# Side-chain edits in a minibinder against autophagy-related protein 8h

The target is autophagy-related protein 8h from Arabidopsis thaliana.

Target sequence: MGIVVKSFKDQFSSDERLKESNNIIAKYPDRIPVIIEKYSNADLPDMEKNKYLVPRDMTVGHFIHMLSKRMQLDPSKALFVFVHNTLPQTASRMDSLYNTFKEEDGFLYMCYSTEKTFG

Starting binder sequence: QNPEKKFEELYKEYKKYLEKAKKKKGLSDEEVEDLIIEPIMDDPENDIEALKKALEYAKSLVQ

Structure prediction before any mutation:
């Protein structure tokens, strides 16, 4: 049976999210807090968790690789991850994306899809 | 009791077993790197049981 998972922002108030991101940064300064959620109509598995503590020096490509493994995707399937309607370069560092795109609640929000286009 | 410190101790032990398993099973550098990174993407305070299972797996590879 499938369970409808509410978005992270629907589950927690902005104050709750900011408190959590500040706590993560204080306890784990070498990692960034990332929320990753499925693009609304993507034909991909739902992930058990949408909150990740990602090493700052990890590349986007490596992060996508690890997500693919967690979803148990066929190696032939492509997985694309977007931030603010942009497909980041796979060689980009996750901390660079965090510094550029983190929201006021301290989280970096990304979504995943099977297609290169956001729309 | 400090869950972050307990996680760190278990993670150090996990990495030691992975290095032994790499030699014994001939794991590639990429396979080992993936196994090293996997547990640290979780929240250590809430996912210590997943790391314990990973440690048991790594120990089984050495036997």
């Amino acid at each position: 049976m499938g369970i409808v998972v509410k978005s992270f922002k629907d589950q927690f108030s902005s104050d709750e999210r900011l408190k959590e991101s500040n706590n993560i940064i204080a306890k784990y300064p070498d990692r960034i807090p990332v929320i990753i959620e499925k693009y609304s109509n993507a034909d991909l598995p739902d992930m058990e968790k949408n909150k990740y503590l990602v090493p700052r020096d990890m590349t986007v490509g490596h992060f996508i690789h690890m997500l693919s493994k967690r979803m148990q995707l066929d190696p032939s399937k492509a997985l694309f991850v977007f931030v603010h309607n942009t497909l980041p370069q796979t060689a980009s560092r996750m901390d660079s994306l965090y510094n550029t795109f983190k929201e006021e609640d301290g989280f970096l929000y990304m979504c995943y899809s099977t297609e290169k286009t956001f729309g | 009791q400090n869950p972050e410190k307990k996680f760190e101790e278990l993670y150090k032990e996990y990495k030691k077993y992975l290095e032994k398993a790499k030699k014994k099973k001939g794991l590639s550098d990429e396979e080992v790197e993936d196994l090293i990174i996997e547990p640290i993407m979780d929240d250590p305070e809430n996912d210590i049981e997943a790391l314990k299972k990973a440690l048991e797996y790594a120990k089984s590879l050495v036997q």

All structures and binding effects described here are computed predictions, not measurements.

## Trial 1

The starting binder receives D42Y and L51I. Its loop residue D42 forms salt bridges with target K49 and R70, while L51, in helix 3, has no stable target contact. The predicted consequence is strengthened binding, and both edits are kept.

Y42 rests against target K49 and hydrogen-bonds to R70, although binder E33 and E38 lose contacts. The ring may suit the hydrocarbon stem of the lysine, but an indirect contribution from I51 cannot be excluded.

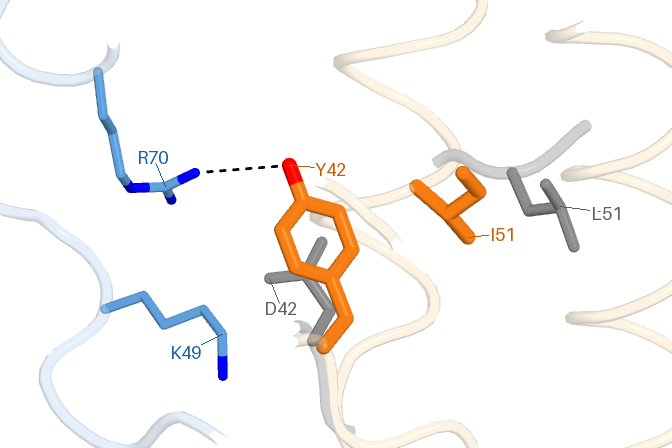
D42Y and L51I with target K49 and R70; old side chains are gray, new ones orange and target residues blue. The close-ups each come from a single predicted structure, whose polar contacts are dashed; the discussion ignores those that don't recur across predictions.

## Trial 2

The edits are E4I, E19L, I40E and Y42L. Binder E4 pairs with target K27 and hydrogen-bonds to Y28, I40 has a backbone hydrogen bond with target R31, and Y42 meets target K49 and R70. Binder E19 lies off the interface. Computationally, the variant binds far less favorably than the best design so far.

No reliable bound arrangement emerges. One possible cause is the charge introduced at hydrophobic position 40.

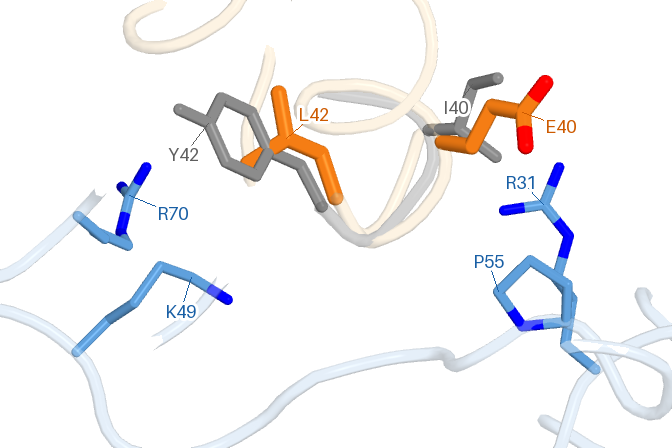
I40E and Y42L with target R31, K49, P55 and R70.

## Trial 3

This trial combines E4S, I37L, Y42N and D43L. Binder E4 and Y42 make the contacts just described, and I37, in helix 2, grazes target M58, H62 and M66. Binder D43 forms a salt bridge with target K51, near the like-charged E20. With these edits, predicted binding gets much worse.

The binder's placement is uncertain. Removing the acidic partners of target K27 and K51 may outweigh any relief of repulsion.

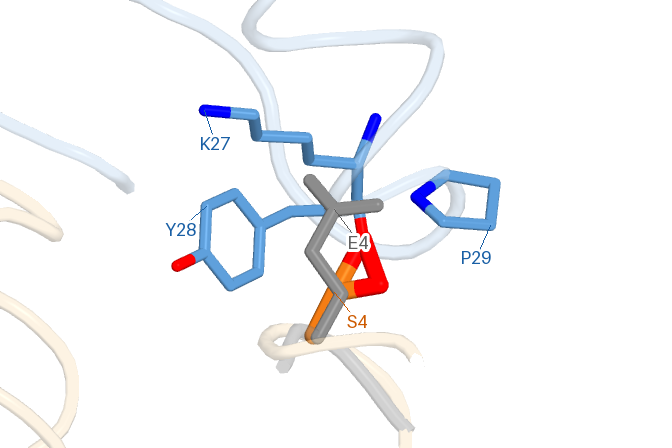
E4S with target K27, Y28 and P29, the old binder superimposed on the new pose.

## Trial 4

I37L and Y42L alter the light contact with target M58, H62 and M66 and the ring beside target K49 and R70. The pair is predicted to be neutral for binding and is not retained.

L37 sits against target M58 and H62, while L42 contacts target K49 and gains a backbone hydrogen bond with R31. An aliphatic side chain thus appears able to stand in for the tyrosine.

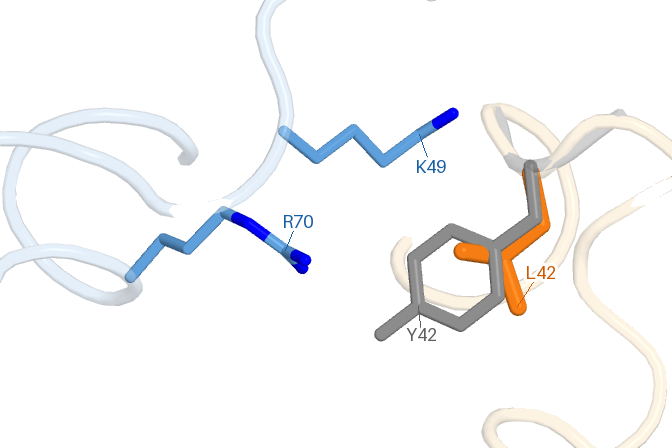
Y42L with target K49 and R70.

## Trial 5

E30A, E33K and I36K in helix 2 accompany A54D in helix 3. None of the original residues consistently touches the target. The modelled consequence is greatly weakened binding.

The complex is poorly defined, and direct contacts do not explain the loss. A more positive helix 2 may be repelled by target K69 and R70, or the new charges may disturb the binder's fold.

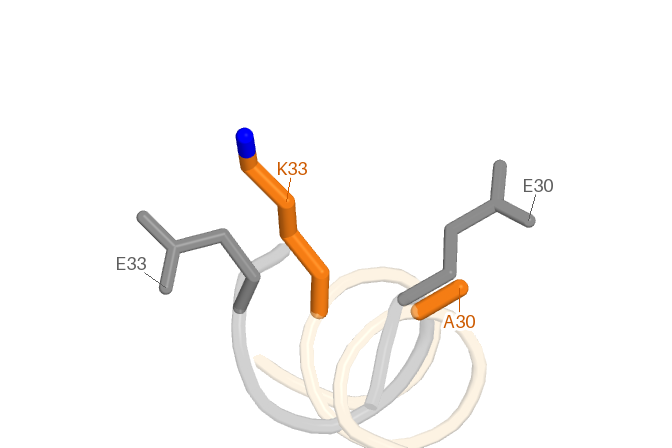
E33K and E30A, the old binder superimposed on the new pose, with no target residue near enough to draw.

## Trial 6

The edits are D34E, Y42L, D43L and P44D. Binder D34 hydrogen-bonds to target H65, touches M66 and pairs with K69. In the loop, Y42 meets target K49 and R70, D43 target K51, and P44 target Y28. In the computation, this binder compares unfavorably with the best design so far.

New contacts cannot be assigned reliably. Losing the proline may loosen the loop, and losing D43 removes a salt bridge.

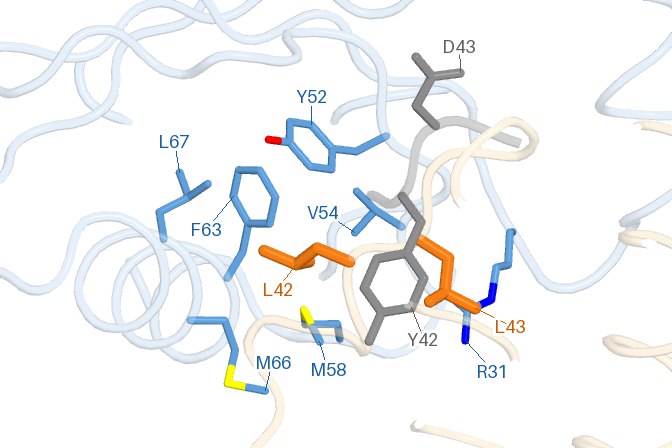
Y42L and D43L with target R31, Y52, V54, M58, F63, M66 and L67, the old binder superimposed on the new pose.

## Trial 7

K23E, D34E, I37N and K53R are made together. Binder K23 has no lasting contact, D34 engages target H65, M66 and K69, I37 brushes target M58, H62 and M66, and K53 pairs with target E48. Here, predicted binding gets worse.

The model settles on no dependable pose. Polar asparagine may suit the two methionines poorly, and the longer glutamate at position 34 may misplace its carboxylate.

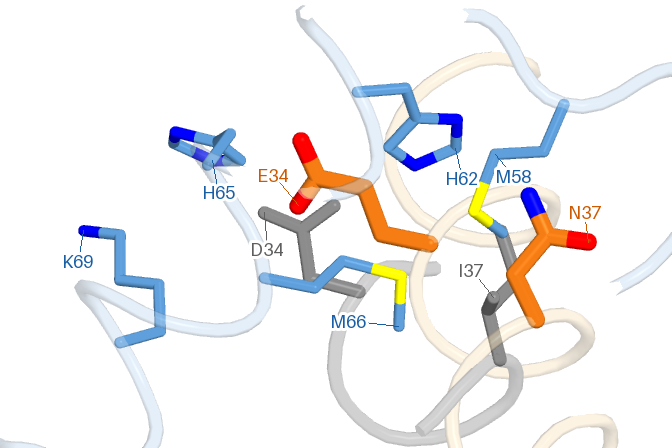
D34E and I37N with target M58, H62, H65, M66 and K69.

## Trial 8

The edits are I40W, Y42A, E45S and K53N. Binder I40 bonds with target R31, and Y42 with target R70 beside K49. Binder E45 and K53 form salt bridges with target K27 and E48, respectively. The set is predicted to be strongly unfavorable for binding.

With the bound geometry unresolved, plausible causes include crowding by tryptophan, lost packing at position 42 and the removal of both charge pairs.

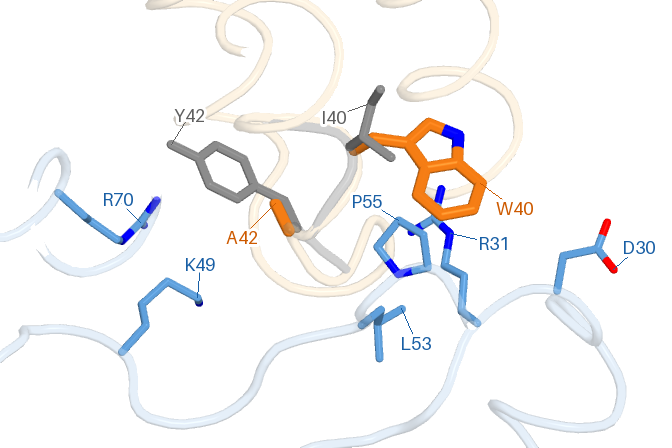
I40W and Y42A with target D30, R31, K49, L53, P55 and R70.

## Trial 9

E4S and D43I replace the binder acids that pair with target K27 and K51. The expected consequence is much weaker binding.

The binder cannot be placed with confidence. The resemblance to trial 3 suggests that serine at position 4, a hydrophobic residue at 43, or both are poorly tolerated.

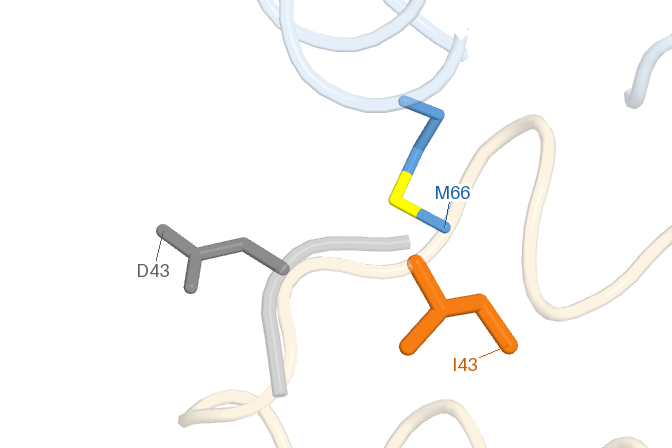
D43I with target M66, the old binder superimposed on the new pose.

## Trial 10

This trial introduces D34H, I40A, M41E and D43Y. Binder M41 nestles among target Y52, V54, M58, F63 and M66, and its backbone hydrogen-bonds to that of target L53. Partners of D34, I40 and D43 include target K69, R31 and K51, respectively. Computationally, the variant binds less favorably than the best design so far.

No trustworthy pose results. Burying glutamate in a hydrophobic pocket is probably costly, although the other edits may share responsibility.

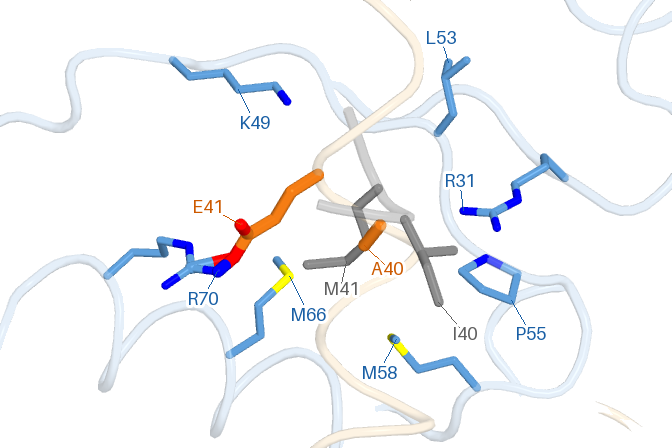
M41E and I40A with target R31, K49, L53, P55, M58, M66 and R70.

## Trial 11

I40E and Y42L change the residue bonded to target R31 and the one contacting target K49 and R70. For this pair, modelled binding gets worse.

The new contacts are uncertain. Because Y42L is tolerated alongside I37L in trial 4, I40E is the likelier cause. Position 40 seems to prefer a hydrophobic side chain despite the nearby target arginine.

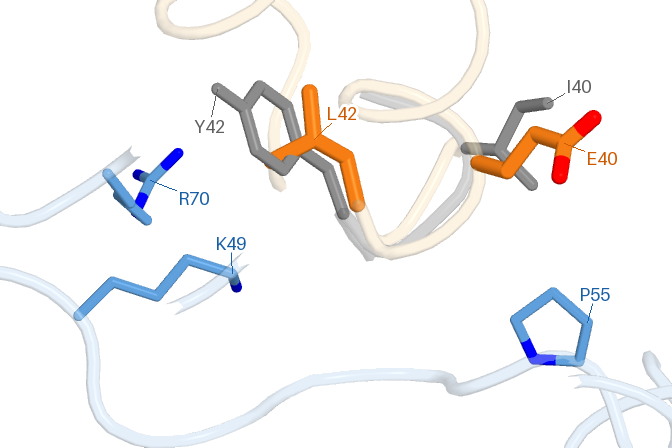
Y42L and I40E with target K49, P55 and R70.

## Trial 12

E19L and A50F, at positions without stable target contacts, join I37L and Y42L, at positions facing target M58 and K49, respectively. The combination is predicted to be favorable for binding and becomes the best design so far.

F50, in helix 3, lies against target E48 and K49. L37 touches target M58, L42 touches target K49, and L19 stays off the interface. Since I37L and Y42L together are neutral in trial 4, the added aromatic packing probably explains the gain, though A50F is not separated from E19L.

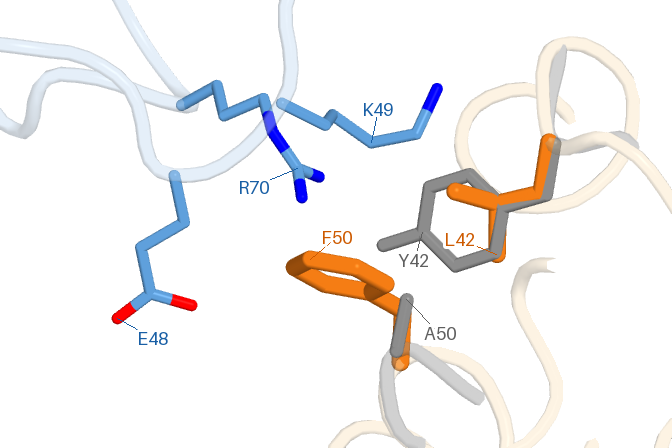
Y42L and A50F with target E48, K49 and R70.

## Trial 13

The updated binder receives E4S and D43L. Its E4 engages target K27 and Y28, while D43 pairs with target K51 and touches target L53. In the computation, the variant binds far less favorably than the best design so far.

No convincing pose is found. As in trial 9, both lysines lose an acidic partner, and F50 apparently cannot compensate.

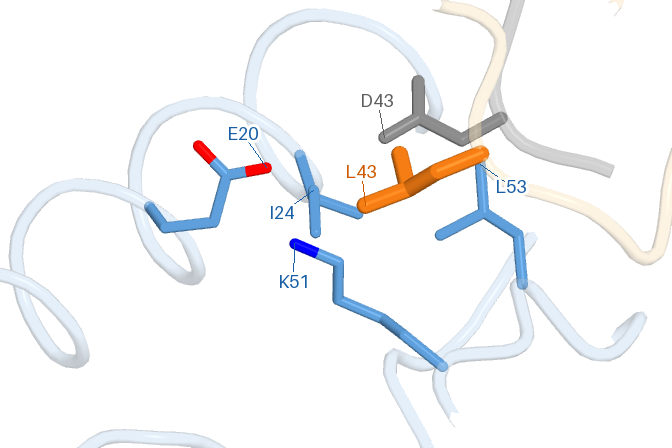
D43L with target E20, I24, K51 and L53.

## Trial 14

E4I replaces the helix 1 partner of target K27 and Y28, and P39V replaces a helix 2 proline with no persistent target contact. With these edits, predicted binding gets better, and both are carried forward.

I4 leans on target K27, so the salt bridge from position 4 appears dispensable. V39 stays off the interface, but binder M41 gains packing with target L53 and P55, and binder D43 shifts its packing from target L53 to K51. Removing the proline may let helix 2 seat better, although neither edit is tested alone.

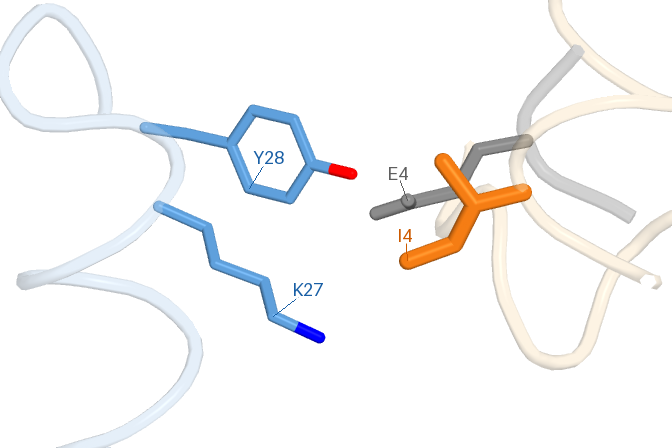
E4I with target K27 and Y28.

## Trial 15

The edits are I4S, V39F, L42Y and F50E. Binder I4 touches target K27, L42 touches target K49, F50 covers target E48 and K49, and V39 has no steady partner. The predicted consequence is greatly weakened binding.

S4 meets target Y28, Y42 makes a backbone hydrogen bond with target R31, and F39 remains off the interface. E50 sits near the like-charged target E48, and binder M41 loses its backbone bond with target L53. Because tyrosine at 42 is tolerated earlier, repulsion and lost packing from the other edits are likelier causes.

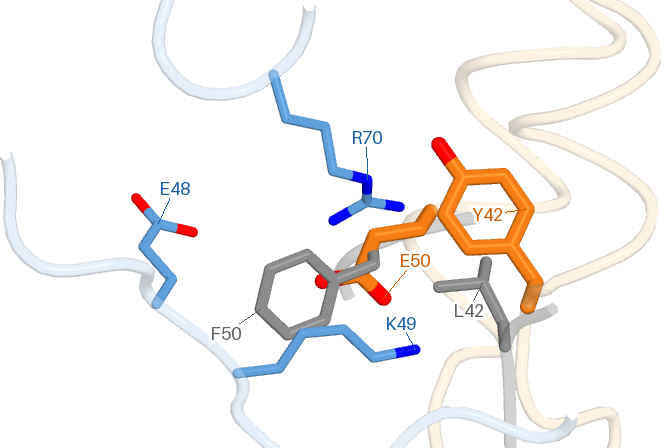
L42Y and F50E with target E48, K49 and R70.

## Final design and target preferences

The best design overall comes from trial 14 and carries E4I, E19L, I37L, P39V, D42L, A50F and L51I. It is predicted to bind far better than the start, with moderate confidence in its interface.

Final binder sequence: QNPIKKFEELYKEYKKYLLKAKKKKGLSDEEVEDLILEVIMLDPENDIEFIKKALEYAKSLVQ

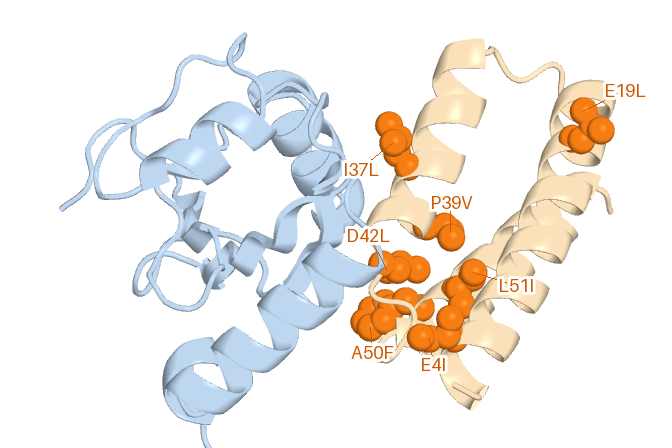
The final complex, with the target pale blue, the binder pale orange and side chains that differ from the start as orange spheres.

The predictions favor a hydrophobic center, with binder M41 in the pocket formed by target L53, V54, P55, M58, F63 and M66, flanked by aliphatic residues at binder positions 37 and 40. They also favor nonpolar packing against target lysines: isoleucine at 4 for K27, and leucine or tyrosine at 42 and phenylalanine at 50 for K49. Around these, the preferred design keeps binder D34, D43, E45, D47 and K53 paired with target K69, K51, K27, K49 and E48, respectively.

The predictions disfavor acids at binder positions 40, 41 and 50, serine at 4, replacement of D34 or D43, and added positive charge on helix 2. Each of these preferences is inferred from edits made in combination.